Shaping a nanobody against a bacterial HicB family protein

The target is a HicB family protein, with this sequence: MKGLTYLAILEPSGEKSYSLRFPDMPGCYSDGKDLEDALKNAKDALELHYYGIVKDGEEVPESTGTVSQEEAEGCLVCPVTIYPDVVMEKYNNKKIKTNCTLPAWLKEIAENNHINYSQVLESAIKQKLGLNQ

The starting binder is a 119-residue nanobody: QVQLQESGGGLVQAGGSLRLSCAASGTTISSYYTGWYRQAPGKQREWVAGITRLGNIHYADFVKGRFTISRDNAKNTVFLQMNSLKPEDTAVYYCNRQYYDGDGYGNPWGKGTQVTVSS

This is the structural model for those sequences.
Amino acid sequence: MKGLTYLAILEPSGEKSYSLRFPDMPGCYSDGKDLEDALKNAKDALELHYYGIVKDGEEVPESTGTVSQEEAEGCLVCPVTIYPDVVMEKYNNKKIKTNCTLPAWLKEIAENNHINYSQVLESAIKQKLGLNQ
Amino acid sequence: QVQLQESGGGLVQAGGSLRLSCAASGTTISSYYTGWYRQAPGKQREWVAGITRLGNIHYADFVKGRFTISRDNAKNTVFLQMNSLKPEDTAVYYCNRQYYDGDGYGNPWGKGTQVTVSS
């Protein structure tokens, strides 16, 4: 599994908070209320930004692996690695909320039998469309 | 369902100003990063400016000092004030498509709002 690594710049933006950006990924910005939150959000932002670039059919910017002294001054510089295959799988298969209704008698019986509505709905749709092969 | 609607574009002479709006529905605008992007004919879309959840603001070098991004949470809207416009700023302007709120992936880019700057 081949990873792509970009350097994130985490700039203090409050007592414990950070603003973050990727110099090699223009427009990829986020923040965090503390360091742990910022690191998590950096990965999430990079993954989502990458997914959007690929889905739009655009070229993914190349990582230089460097940040100038001026850009890094007063900041944390953190390598962030994403895995294209994992990112595409994650966002292409992400479950989406949907609303449905059931007759009251059926809902009561289903709950008394501990039916997982989401699992049953997904299976039924796949079966109706011939996707259970 | 999250929707972002761009408005406020138009035709102006060089040196003029325009204010673009990005109105959100189906989400709270301050819960996510919001970015402005632009695309001229035959060119790739390029990032212009952005505002983070916590209100941190960033600009591309080519617009720094001329454009101002802001957010009005009561109107659920992000604005882009564009001053000292140049002909090279002519493009369709889009607001953010790069967030994911868990209700769906890949909201398509909106229609955008055309900005045309005459010399």

The site spans target strands carrying S19 to R21 and Y29 to D31, a helix including L48 to D56, and the region from Y91 to I96. At the start, the binder's CDR1 and CDR2 meet the strands, CDR3 reaches target Y51, Y91 and K94, and the framework touches target G27, Y29 and D56. Residues are numbered sequentially along each chain, with no antibody numbering scheme.

All structures and binding outcomes here are computed, and none has been measured. Each step changes the binder and is compared with the working design, the best one so far.

Step 1. Binder Y33, in CDR1, packs on target Y29, and G102, in CDR3, only grazes target K94. Does the Y33K/G102W variant lose or gain affinity relative to the starting design?

Result: It is predicted to gain a great deal, and becomes the working design. The pose shifts. K33 packs on target Y29 and hydrogen-bonds to its backbone, while W102 still only grazes K94. Binder T34 gains a backbone hydrogen bond to Y29, though the salt bridge from binder R53 to target D31 goes. A better seating along the strand may explain the gain, but neither change can be credited alone.

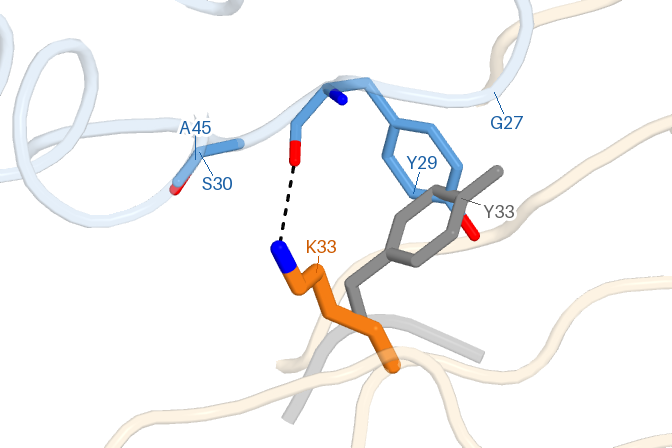
Y33K near target G27, Y29, S30 and A45, with the old side chain gray, the new one orange and target residues blue. The close-ups each come from a single predicted structure, whose polar contacts are dashed; the description keeps to bonds found in a majority of the models.

Step 2. Binder H58, in CDR2, hydrogen-bonds to target S19 and packs on L20, R21 and Y29. What consequence do you predict H58F has for target engagement?

Result: Stronger engagement is predicted, and H58F is kept. F58 gives up the hydrogen bond and packs against all of those residues, while binder W102 settles onto target K94. This patch seems to suit a nonpolar ring better than a polar one.

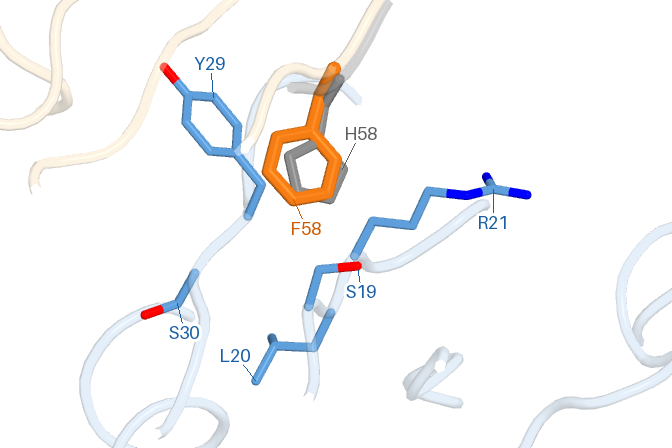
H58F beside target S19, L20, R21 and Y29.

Step 3. Binder F58 now lies against target S19, L20, R21 and Y29. What is the expected binding outcome of F58Y?

Result: Binding is expected to be greatly diminished, so F58 stays. Tyrosine keeps the packing and adds hydrogen bonds to the backbone of target L20 and S30, while binder N56 leaves target D31. The hydroxyl may crowd the patch, or cost more to strip of water than its bonds repay.

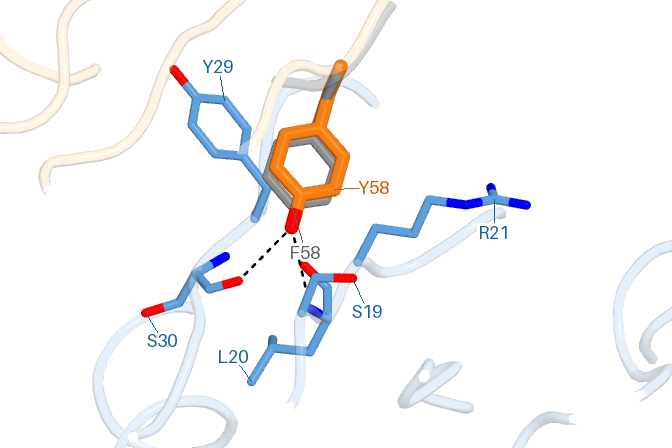
F58Y beside target S19, L20, R21, Y29 and S30.

Step 4. Binder G50, in CDR2, barely reaches target Y29. Is G50M expected to enhance or reduce affinity?

Result: It is expected to reduce affinity sharply, and is dropped. The variant has no reliable modelled pose, so its contacts cannot be read. One inference is that there is no room for a side chain here.

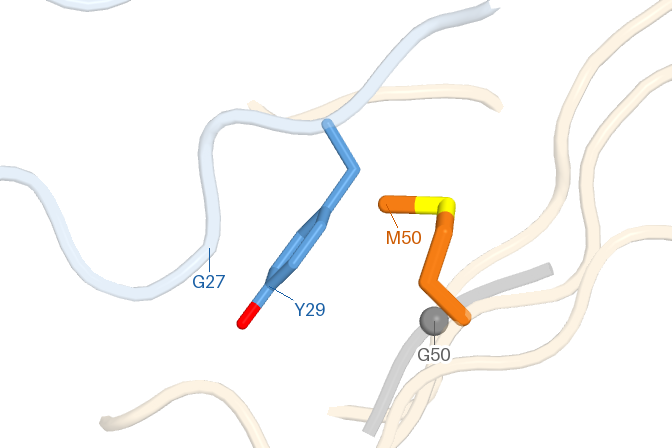
G50M near target G27 and Y29.

Step 5. Binder I51, in CDR2, grazes target Y29. Q98, in CDR3, packs on Y29 and hydrogen-bonds to the backbone of target G27. Does I51M/Q98D lose or gain affinity?

Result: Neither gain nor loss is predicted, and the working design stands. M51 remains marginal, D98 only brushes target L48, and binder T34 loses its backbone bond to Y29. The lost contacts appear dispensable here, unless the changes offset each other.

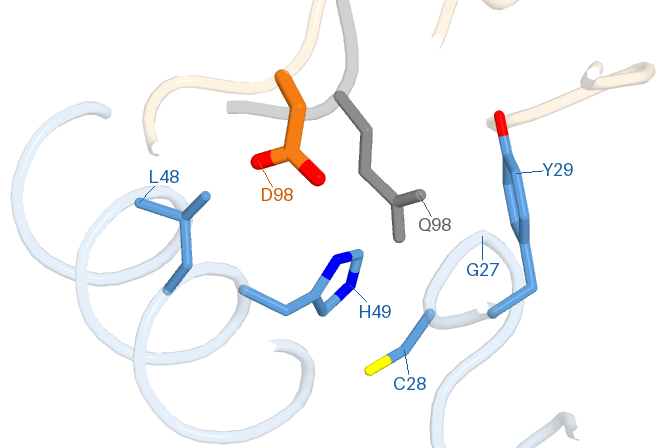
Q98D near target G27, Y29, L48 and H49.

Step 6. Binder Y100, in CDR3, packs on target L48, Y51, G52 and K55 in the helix. What do you predict Y100I does to engagement?

Result: Engagement is predicted to strengthen, and Y100I joins Y33K, G102W and H58F in the working design. I100 packs on target Y29 instead. Binder Y99 gains packing on target D56, and W102 on target L48 and Y91. The smaller hydrophobic side chain probably lets CDR3 settle so that its other rings fit better.

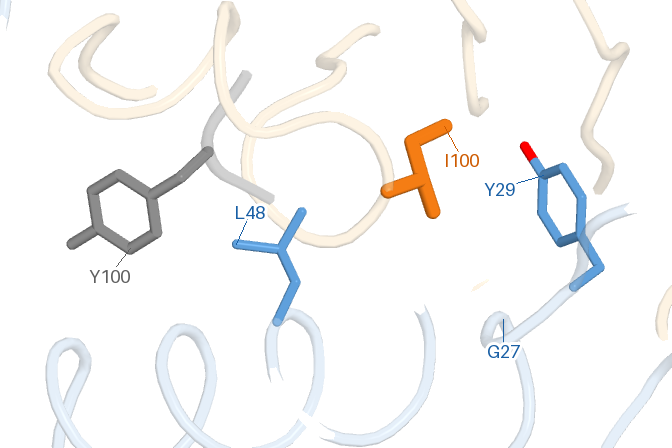
Y100I near target G27, Y29 and L48, with the old binder laid onto the new pose.

Step 7. Binder T34, in CDR1, makes a backbone hydrogen bond to target Y29. What binding outcome is expected from T34G?

Result: Diminished binding is expected, so T34 stays. The backbone bond survives, but binder K33 loses a hydrogen bond to target S30. Threonine favors an extended backbone, and glycine may leave this segment too flexible.

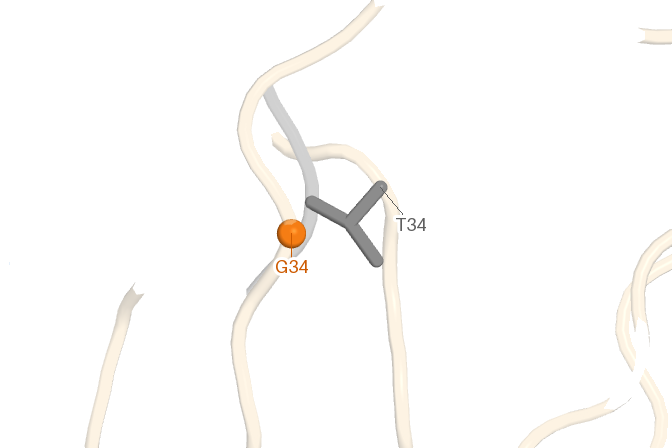
T34G, with no target residue close enough to be drawn.

Step 8. Binder G35, also in CDR1, makes only faint contact with target Y29. Should G35L be affinity-enhancing or affinity-reducing?

Result: It is expected to be strongly reducing, and is discarded. L35 packs on Y29, but binder I100 moves from Y29 to target L48, W102 leaves L48, and K33 loses its bond to S30. Leucine seems to take up space that the other residues need.

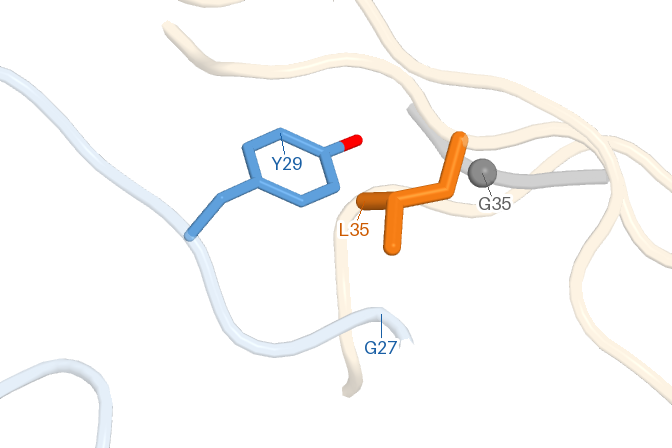
G35L near target G27 and Y29.

Step 9. Binder I51 just brushes target Y29, and G104, in CDR3, has no lasting target contact. Does the I51V/G104D variant lose or gain affinity?

Result: It is predicted to do neither, and is not kept. V51 still only brushes Y29, D104 finds no steady partner, and binder Y99 slips off target I53. Both positions probably lie too far from the contact surface for these changes to matter.

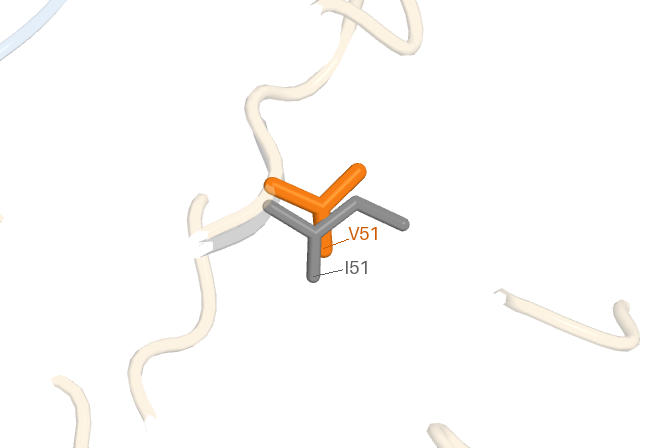
I51V, with no target residue near enough to show.

Step 10. Binder Y105, in CDR3, packs on target Y51. What consequence do you predict for engagement from Y105R?

Result: Weaker engagement is predicted, so Y105 stays. R105 barely reaches target I96, and binder Y99 loses its packing on target H49, G52 and I53. The ring against Y51 may help hold CDR3 along the helix.

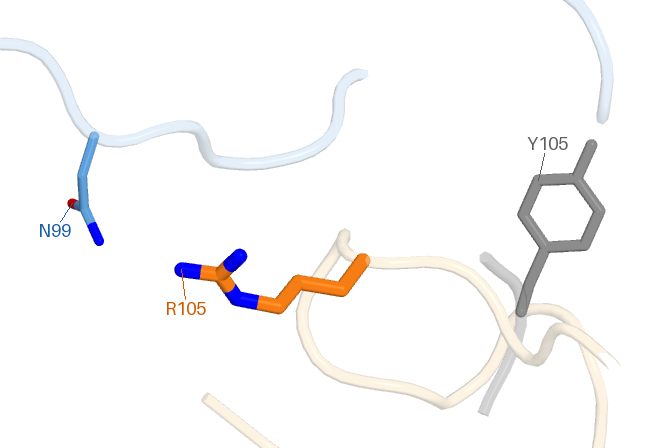
Y105R near target N99, with the old binder laid onto the new pose.

Step 11. Binder F58 covers target S19, L20, R21 and Y29, and binder I100 also packs on Y29. What is the expected binding outcome of F58D/I100T?

Result: Much poorer binding is expected, and the pair is dropped. D58 packs only on R21, T100 just grazes target L48, and binder K64 comes near the like charge of R21. Stripping hydrophobic cover from Y29 is a likely cause, though each change's share is unknown.

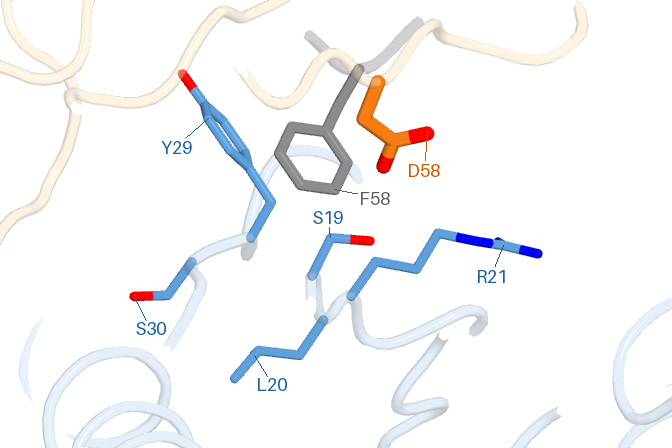
F58D beside target S19, L20, R21 and Y29.

Step 12. Binder G104 makes no steady contact with the target. Is G104D alone expected to enhance or reduce affinity?

Result: It is expected to do neither, and the working design stands. D104 has no steady contact either, and probably faces solvent. Binder W102 gains a hydrogen bond to the backbone of target K95, while K33 loses its bond to S30. That loss alone therefore seems a poor explanation for the earlier declines.

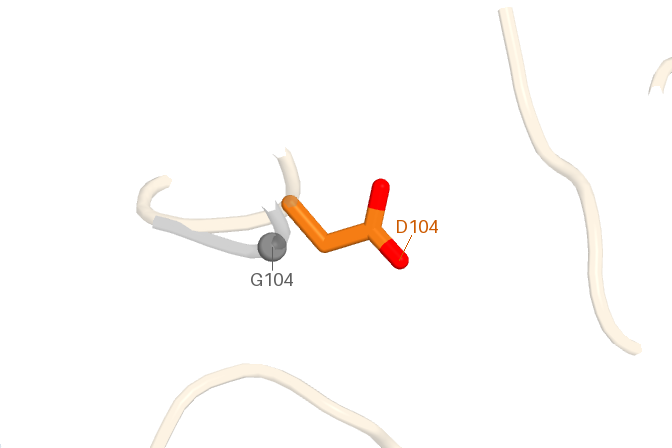
G104D, with no target residue close enough to be drawn.

Step 13. Binder G50 lies at the very edge of contact with target Y29. Does the G50S variant lose or gain affinity?

Result: It is predicted to lose heavily, so G50 stays. S50 holds no steady target contact, and binder T34 loses its backbone bond to Y29. Since small serine and large methionine both fare badly, the position probably needs glycine's lack of bulk or its backbone freedom.

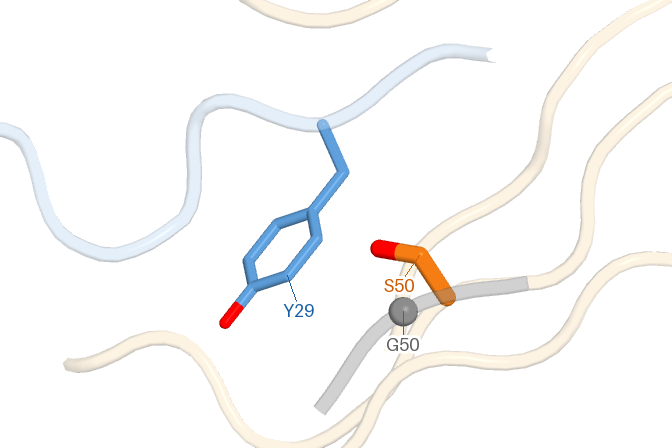
G50S near target Y29.

Step 14. Binder W102 packs on target L48, Y91, K94 and I96. What do you predict W102D does to engagement?

Result: Essentially no change is predicted, and W102 is retained. D102 makes a backbone-to-backbone hydrogen bond with target K97, binder Q98 engages target L48, and I100 packs on target Y91. Binder Y99 loses its packing on target H49 and G52. CDR3 appears able to rearrange and make up for the missing ring.

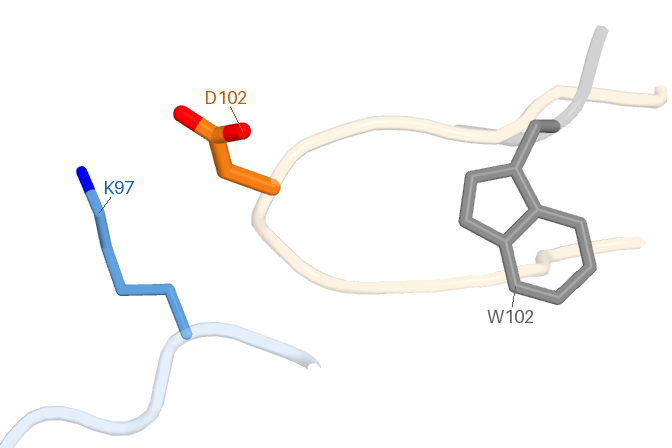
W102D near target K97, with the old binder laid onto the new pose.

Step 15. Binder F58 rests on target S19, L20, R21 and Y29, and W102 on target L48, Y91, K94 and I96. What binding outcome is expected from F58Y/W102G?

Result: Greatly diminished binding is expected, and neither change is kept. Y58 hydrogen-bonds to S19 and the backbone of L20, while G102 barely meets target K97. F58Y alone produced a large predicted loss, so it could account for this one, leaving glycine's effect unclear.

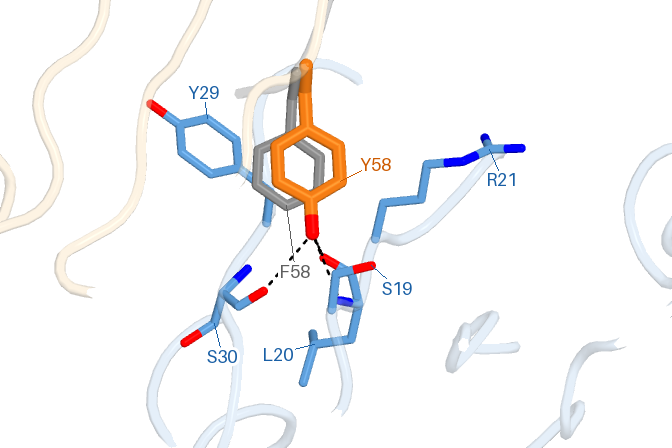
F58Y among target S19, L20, R21, Y29 and S30.

Step 16. Binder I51 grazes target Y29, while its CDR2 neighbor T52 packs on target Y29 and D31 and hydrogen-bonds to D31. Is I51N/T52I expected to be affinity-enhancing or affinity-reducing?

Result: It is expected to be reducing, and is set aside. N51 gains a backbone hydrogen bond to Y29, and I52 packs on target Y29, S30 and D31 without bonding to D31. Binder K33 loses its bond to the Y29 backbone, and F58 leaves target L20. Losing the threonine hydroxyl may matter, as may a polar residue at 51, and this step cannot separate them.

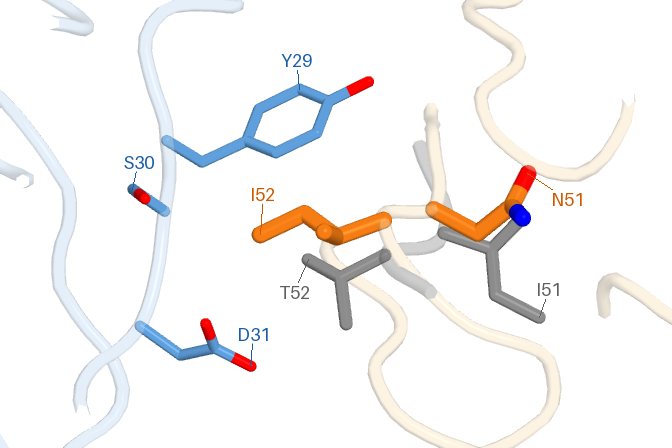
T52I and I51N near target Y29, S30 and D31.

Step 17. Binder Y105 rests against target Y51. Does the Y105E variant lose or gain affinity?

Result: It is predicted to lose affinity, so Y105 stays. E105 makes no lasting contact, and binder Y99 comes away from target H49 and I53. With both charges faring worse, the missing aromatic packing is the likelier cause.

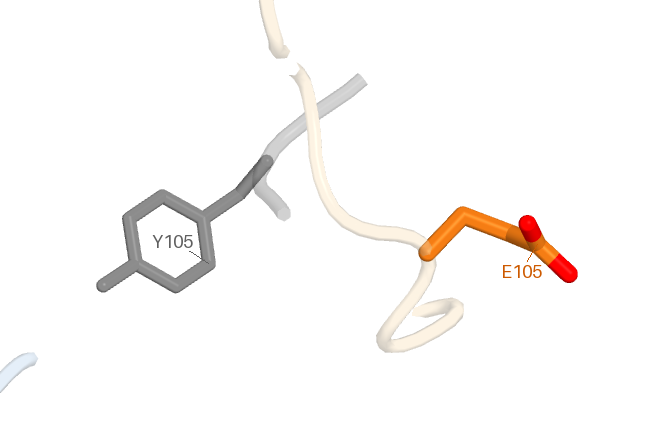
Y105E, with the old binder laid onto the new pose and no target residue close enough to be drawn.

The best design overall is Y33K/H58F/Y100I/G102W, which has a confidently modelled interface and is predicted to bind far better than the start: QVQLQESGGGLVQAGGSLRLSCAASGTTISSYKTGWYRQAPGKQREWVAGITRLGNIFYADFVKGRFTISRDNAKNTVFLQMNSLKPEDTAVYYCNRQYIDWDGYGNPWGKGTQVTVSS

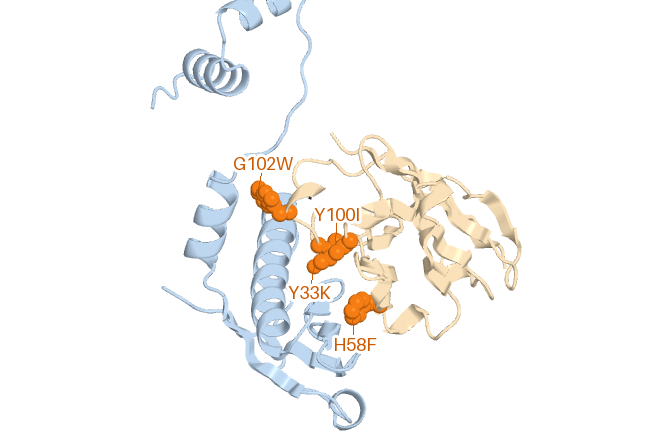
The whole final complex, with the target pale blue, the binder pale orange and the side chains that differ from the start as orange spheres.

The predictions favor a binder built around target Y29. Binder W47, T52, F58 and I100 pack on it, K33 and T34 hydrogen-bond to it through backbone atoms, and T52 and N56 hydrogen-bond to nearby target D31. Position 58 does best with a nonpolar ring, and 100 with a compact hydrophobic side chain. Lysine at 33 belongs to the favored design, though it was never tested alone.

Along the target helix, the predictions favor an aromatic residue at binder 105 against target Y51, with binder Y99 lying across target H49, G52, I53 and D56. Binder W102 covers target L48, Y91, K94 and I96, but aspartate does about as well there. Position 104 also tolerates aspartate, and 51 appears to accept other hydrophobic residues.

The predictions argue against replacing the glycines at binder 35 and 50, and against glycine at 34, tyrosine at 58 or a charge at 105. Extra hydrogen bonds or packing are no guarantee of better predicted binding, because the fit around target Y29 seems to leave little room to spare.